The surface this binder covered on dual specificity protein phosphatase 15 was a largely nonpolar patch, formed by a few helices and a strand near the N-terminus. Charged side chains lined its edges, and the target's C-terminal tail ran along one side. The binder was a helical miniprotein of 65 residues. All the structures and effects on binding described here are a model's best guesses, and none was measured.

Target sequence: MGNGMTKVLPGLYLGNFIDAKDTDQLGRNKITHIISIHESPQPLLQDITYLRISVADAPEVPIKKHFKECINFIHCCRLNGGNCLVHCFAGISRSTTIVTAYVMTVTGLSWRDVLEAIKATRPIANPNPGFRQQLEEFGWGSSRKLRRQPEGRFGRSPLPAAGAARALL

Starting binder: DVEELIEEIIRLAERLGKKNIELADKALFIIRLLKARYRKGKISREEFERALKMLIRFLSPSLNQ

Co-folded model of the target and the binder:
Amino acid sequence: MGNGMTKVLPGLYLGNFIDAKDTDQLGRNKITHIISIHESPQPLLQDITYLRISVADAPEVPIKKHFKECINFIHCCRLNGGNCLVHCFAGISRSTTIVTAYVMTVTGLSWRDVLEAIKATRPIANPNPGFRQQLEEFGWGSSRKLRRQPEGRFGRSPLPAAGAARALL
Amino acid sequence: DVEELIEEIIRLAERLGKKNIELADKALFIIRLLKARYRKGKISREEFERALKMLIRFLSPSLNQ
């Protein structure tokens, strides 16, 4: 699994520390932005914009306090035509948690549904139990607040009637 | 035909693009959920096709705006 970042959405990738250093993949996927979730990432390309988040992979760590900052970074990147890689050391727990929080915000889907979809293409994706609880709490309210913030970030998305979306799920 | 329905939804989502990134993203994730559930036997082929057709109907009016 060290040899490939996973495309989650157009402009959004999930990976490990090897993917973040793999200039061939970075070039092929036209990565312009990287969220690095651990202590050691080095900027290997001068035209890449970095956001560094120091978070251990432990259930009690409040990764949720980074959700808003990371979500805005990803969304701004994608709206401006960039491509973002979100990675941690193994690409299993921390980076998956951040990506899941983002997808919950942009789609309105639950963390369980988002993770199920991510696992279909990245089977190792597996937030630790504490991070899962934080995603659950985030889905109760905070993701909806971020969706409703002033325009240009998440505005202009009139969601379909709830009945239509529920019928599909 | 499931593959044709999926390709149509992808084309519709691409046309939405940045005009409605949230709707486009949701459509793509719903496809992945449906595929995963179909592979696990949690929904039938008929249920899968019906859900995909519903999604196309849902997306089509958004593009005509």

The binder's second helix made most of the contact, while its third reached the target's tail. Each mutant was built on the best design so far, the current lead, and compared with it.

The first replacement was R32W. The binder's R32 had hydrogen-bonded to the backbone of target V8 and rested against target A117. What R32W produced was weaker predicted binding, so the starting design stayed in the lead. The tryptophan touched both V8 and A117, but the hydrogen bond was gone, as was a contact between binder M54 and target L168. The large, rigid double ring may have been an awkward fit beside the strand.

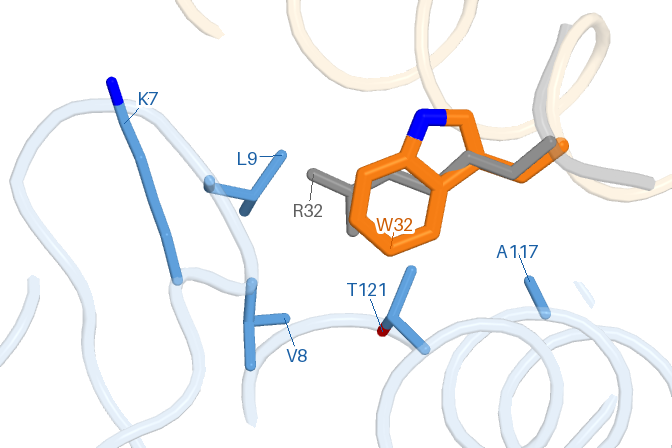
R32W near target V8, L9 and A117, with the old side chain in gray, the new one in orange and the target's residues in blue. These views use one predicted model apiece and draw its polar contacts as dashes; the discussion ignores those that don't recur across predictions.

F29M changed the middle of the second helix, where the phenylalanine sat among target V8, L9, V103, V114, A117 and I118. With F29M, the binder was expected to bind more tightly, and this mutant became the current lead. The methionine itself touched only L9 and V103. Nearby, though, binder E22 gained a hydrogen bond to the backbone of target G155, and binder L23 met P158 and L159 in the target's tail, although binder L55 lost target L168. A slimmer, nonaromatic side chain probably let the helix settle more comfortably while keeping this spot hydrophobic.

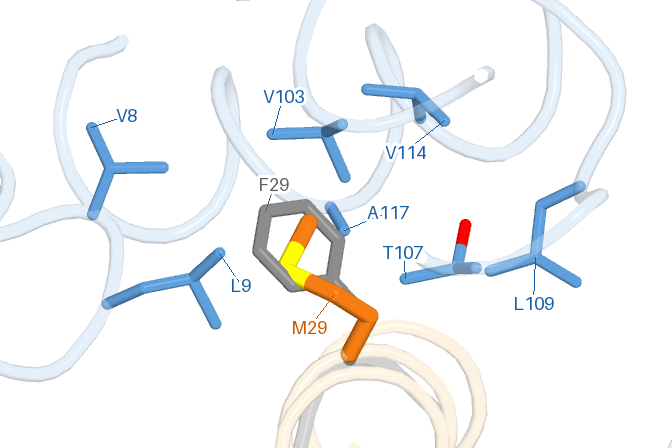
F29M among target V8, L9, V103, V114 and A117.

One turn along, L33E replaced a leucine that lay against target D113, E116 and A117. With L33E in place, the binder appeared to underperform the current lead by a wide margin, and the replacement was dropped. The model could no longer place the binder with confidence, so there were no new contacts to read. A likely explanation is that the leucine covered a close-fitting stretch of the target's helix, where burying a charge would be costly.

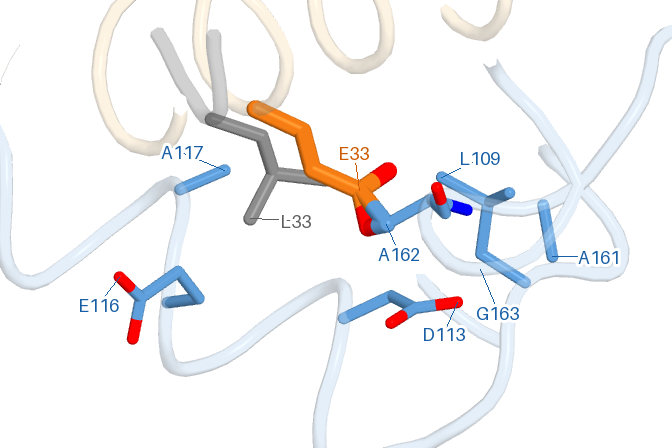
L33E beside target D113, E116 and A117.

R39A shortened an arginine that only grazed target A120. The R39A variant was no different from the current lead in predicted binding and was not kept. The alanine made no consistent contact with the target, which suggests that the arginine had been contributing little from the edge of the interface.

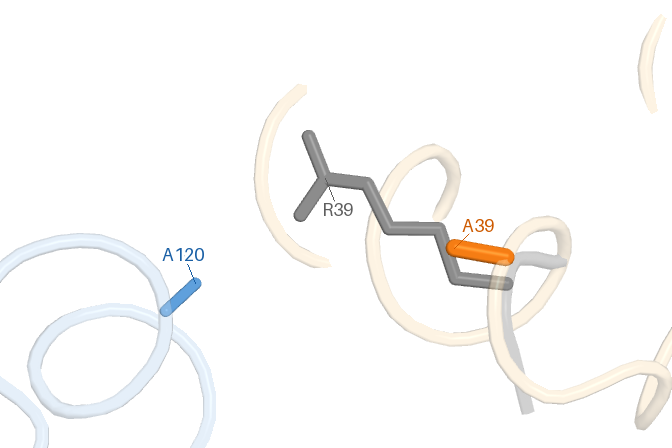
R39A near target A120.

On the third helix, F58Q replaced a ring that leaned on L159 and P160 in the target's tail. What F58Q produced was essentially unaltered binding in the prediction, and the lead stood. The glutamine touched target A164 and hydrogen-bonded to its backbone. The binder also shifted, with its L23 losing target P158 and L159, and its K26 losing L159. The tail seemed able to trade one set of contacts for another at little cost.

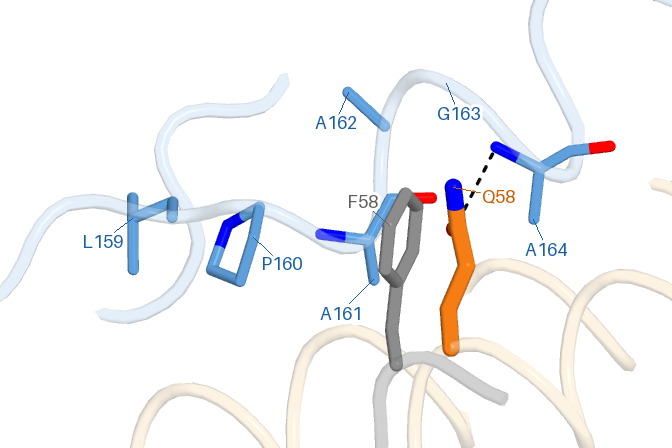
F58Q alongside target L159, P160 and A164.

L34V trimmed a leucine that just brushed target L168. With L34V, the binder was expected to bind about as tightly, so the leucine stayed. The valine brushed L168 in much the same way, while binder K26 picked up target P160 and binder F58 let go of target L159. With so little contact at position 34, a smaller side chain presumably had little to lose.

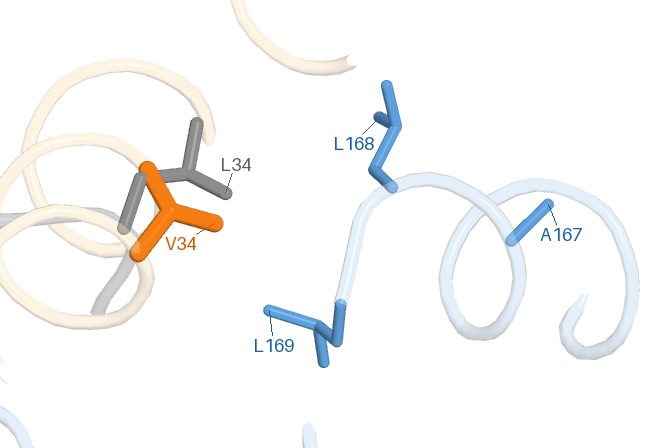
L34V near target A167, L168 and L169.

M29L revisited the methionine that touched target L9 and V103. With M29L in place, the binder appeared to match the current lead, and methionine was retained. The leucine kept both contacts and added target L109 and A117. The binder moved, however, so that its E22 lost target F154 and the hydrogen bond to G155, and its L23 lost target P158. Gains and losses may have cancelled, and either aliphatic side chain seemed to suit this hydrophobic spot.

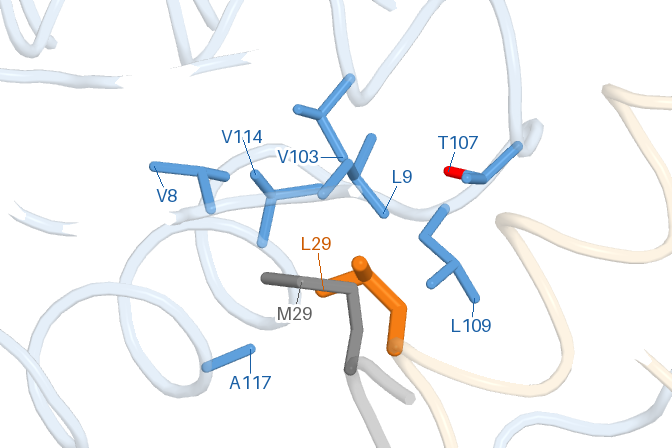
M29L among target L9, V103, L109 and A117.

L33R put a positive charge in place of the leucine lying against target D113, E116 and A117. The L33R variant was predicted to be a far weaker binder than the current lead and was discarded. As with glutamate, no reliable placement of the binder emerged. Arginine might have looked like a natural partner for the acidic residues, but charges of both signs had now fared badly. The position probably needed a nonpolar side chain to lie on A117 and the carbon portions of D113 and E116.

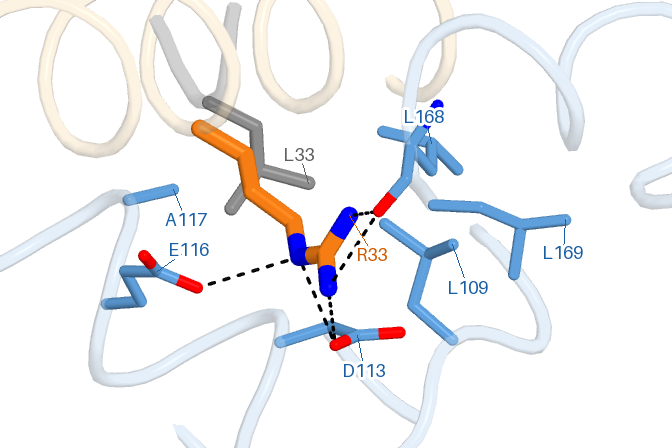
L33R beside target D113, E116 and A117.

E47K reversed the charge of a third-helix glutamate that had only slight contact with L169, the target's last residue. What E47K produced was no real change in predicted binding, and it was not carried forward. The lysine hydrogen-bonded to the backbone of L169, and binder K26 did the same with target T107, while binder L55 lost target L159. A hydrogen bond to the very end of a chain may be worth little, since water competes for it and chain ends tend to move.

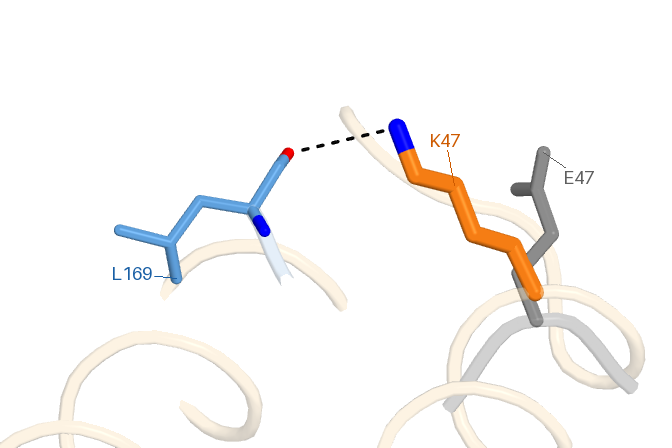
E47K near target L169.

F58Y added a hydroxyl to the ring resting on target L159 and P160. With F58Y, the binder was expected to bind just as tightly, leaving the lead unchanged. The tyrosine held the same contacts, and binder M29 additionally reached target L109. Since phenylalanine, tyrosine and glutamine all fared alike, position 58 seemed undemanding.

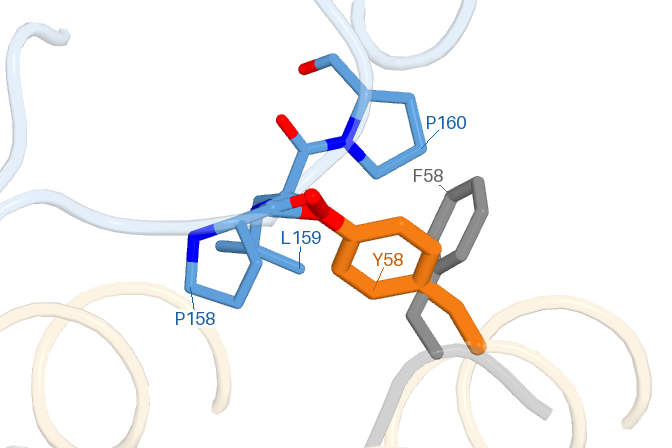
F58Y alongside target P158, L159 and P160.

R37Y replaced an arginine that formed salt bridges with target D113 and E116 and also lay against E116. With R37Y in place, the binder appeared to underperform the current lead, so the arginine stayed. The tyrosine left the acidic pair and touched target R166 instead. Binder M29 gained target V8 and L109, and binder I30 gained target L159, while binder R32 no longer leaned on target V8. The added nonpolar contacts apparently could not make up for the salt bridges, which a neutral ring cannot form.

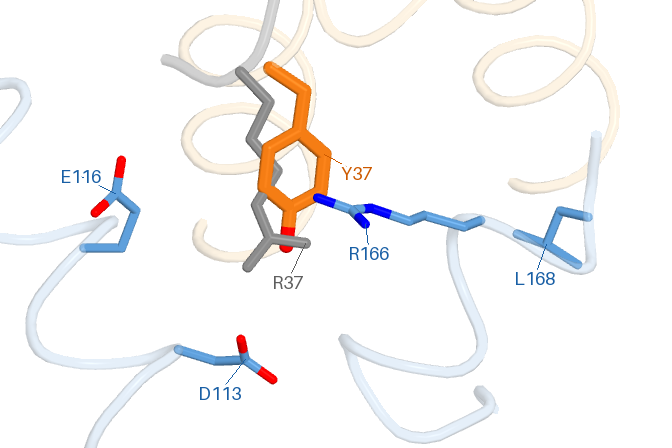
R37Y with target D113, E116 and R166.

R32Y returned to the arginine that, in the current lead, hydrogen-bonded to the backbone of target V8 and touched V8 and A117. The R32Y variant was about level with the lead in predicted binding and was not adopted. The tyrosine gave up the hydrogen bond and lay against target A117 and T121. Binder M29 gained target V8 and L109, and binder L23 lost target P158. The hydrogen bond therefore looked dispensable, and tryptophan's greater bulk may better explain its earlier setback, although that mutant still carried F29.

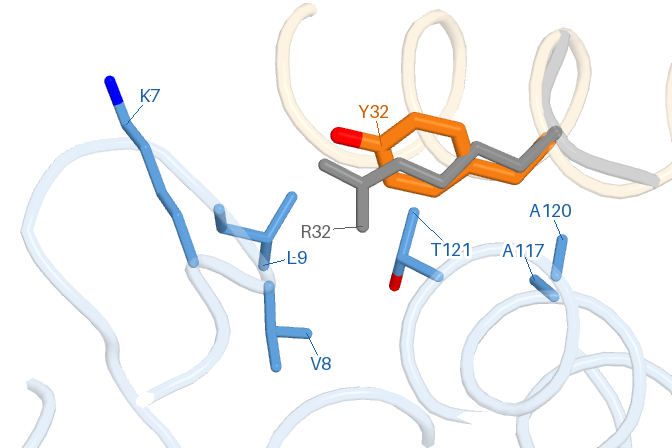
R32Y near target V8, A117 and T121.

L34K put a charge on the leucine position that skimmed target L168. What L34K produced was much the same predicted binding, and the lead was again unchanged. The lysine found no lasting contact with the target. Binder L23 and K26 lost target L159, and binder R32 lost target A117, at no evident cost. Unlike its neighbor at 33, position 34 was probably exposed enough for a charge to stay in water.

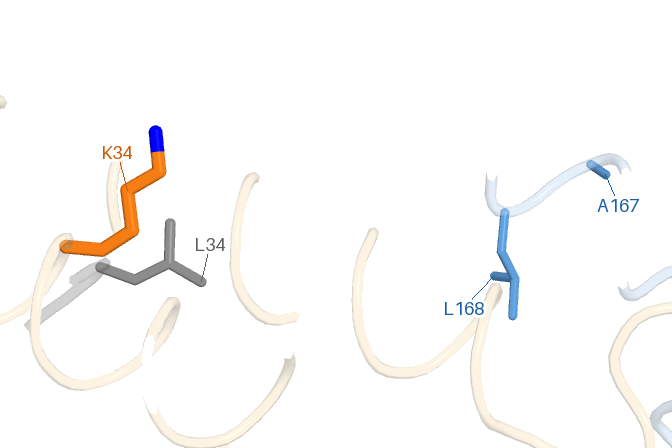
L34K near target A167 and L168.

K26F replaced a lysine that touched target T107 and L159 and hydrogen-bonded to the backbone of L159. With K26F, the binder was expected to bind more tightly, and this mutant, now carrying F29M + K26F, became the current lead. The ring kept T107 and also reached target L109, P160, A165 and L168. Binder M29 gained target A117, and binder M54 and L55 met target A167 and L168, respectively. In exchange, binder L23 lost target P158 and L159, and L55 lost L159. The phenylalanine likely filled a hydrophobic space between the target's body and its tail that had suited a charged lysine less well.

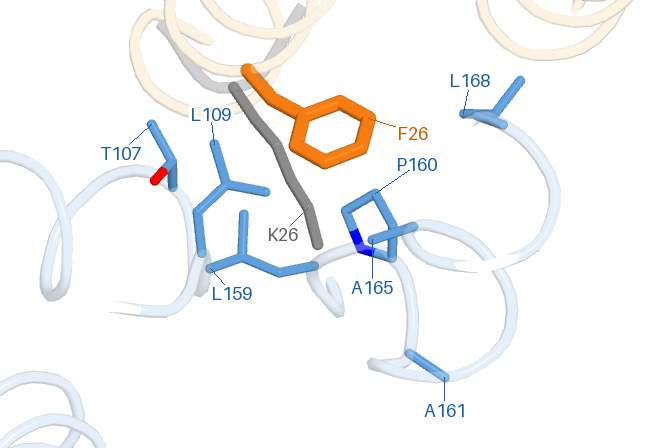
K26F among target T107, L109, P160, A165 and L168.

I21M changed the start of the second helix, where the isoleucine rested on target R78 and L79. With I21M in place, the binder appeared to match the current lead, and the isoleucine was kept. The methionine touched the same residues, suggesting that either side chain could cover the leucine and the carbon stem of the arginine.

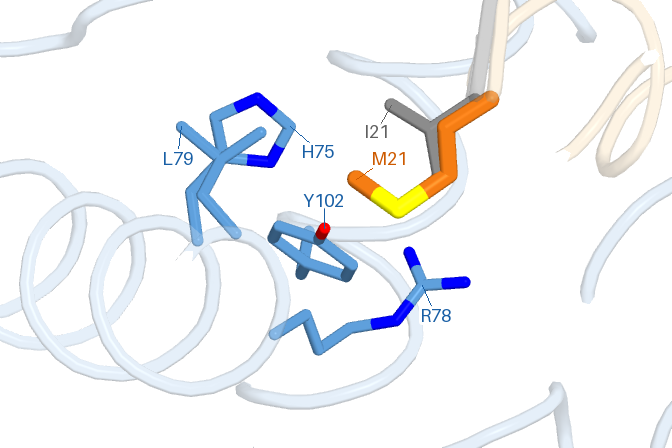
I21M beside target H75, R78 and L79.

L28F enlarged a leucine that sat against target P10. The L28F variant was predicted to bind much like the current lead and was not taken up. The ring kept P10 and extended to target L9. There was evidently room for it, but the extra contact may have buried too little surface to matter.

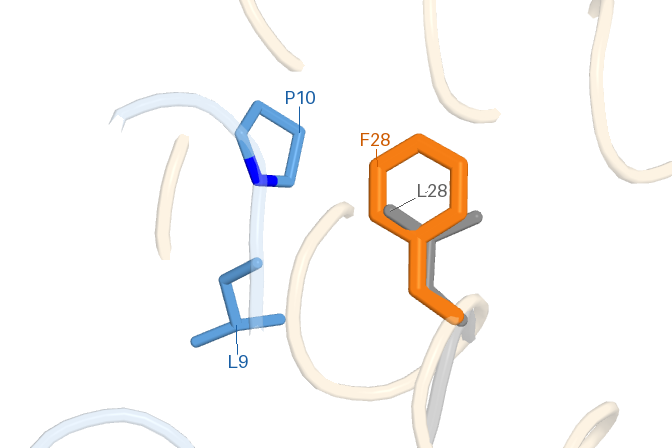
L28F beside target L9 and P10.

The best design overall was F29M + K26F. Its predicted binding was far better than that of the starting design, and its interface was modelled with confidence.

Final binder: DVEELIEEIIRLAERLGKKNIELADFALMIIRLLKARYRKGKISREEFERALKMLIRFLSPSLNQ

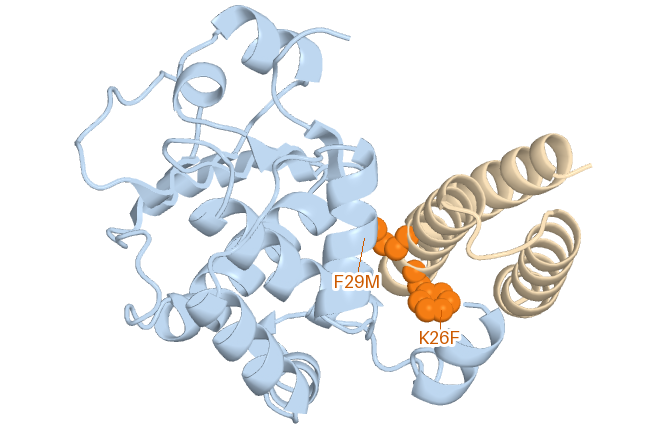
The whole final complex, with the target in pale blue, the binder in pale orange and the side chains that differ from the start as orange spheres.

For this target, the predictions favored a hydrophobic stripe along the binder's second helix, at positions 26, 29 and 33. Position 26 did better with phenylalanine than lysine, bridging target T107 and L109 and the tail. Position 29 preferred an aliphatic side chain over target L9 and V103, with methionine beating phenylalanine and leucine matching methionine. Position 33, against target D113, E116 and A117, was the most sensitive tested and favored keeping its leucine.

At the edge of that stripe, the predictions favored arginine at binder position 37, paired with target D113 and E116. The final model also held salt bridges from binder E22, D25 and K40 to target R147, R78 and E116, respectively, though these were never varied. Binder positions 21, 28, 34, 39, 47 and 58 tolerated the replacements tried without gaining from them, and position 32 accepted arginine or tyrosine. The changes to avoid, by these predictions, were tryptophan at 32, trading the salt bridges at 37 for a neutral ring and, above all, a charge of either sign at 33.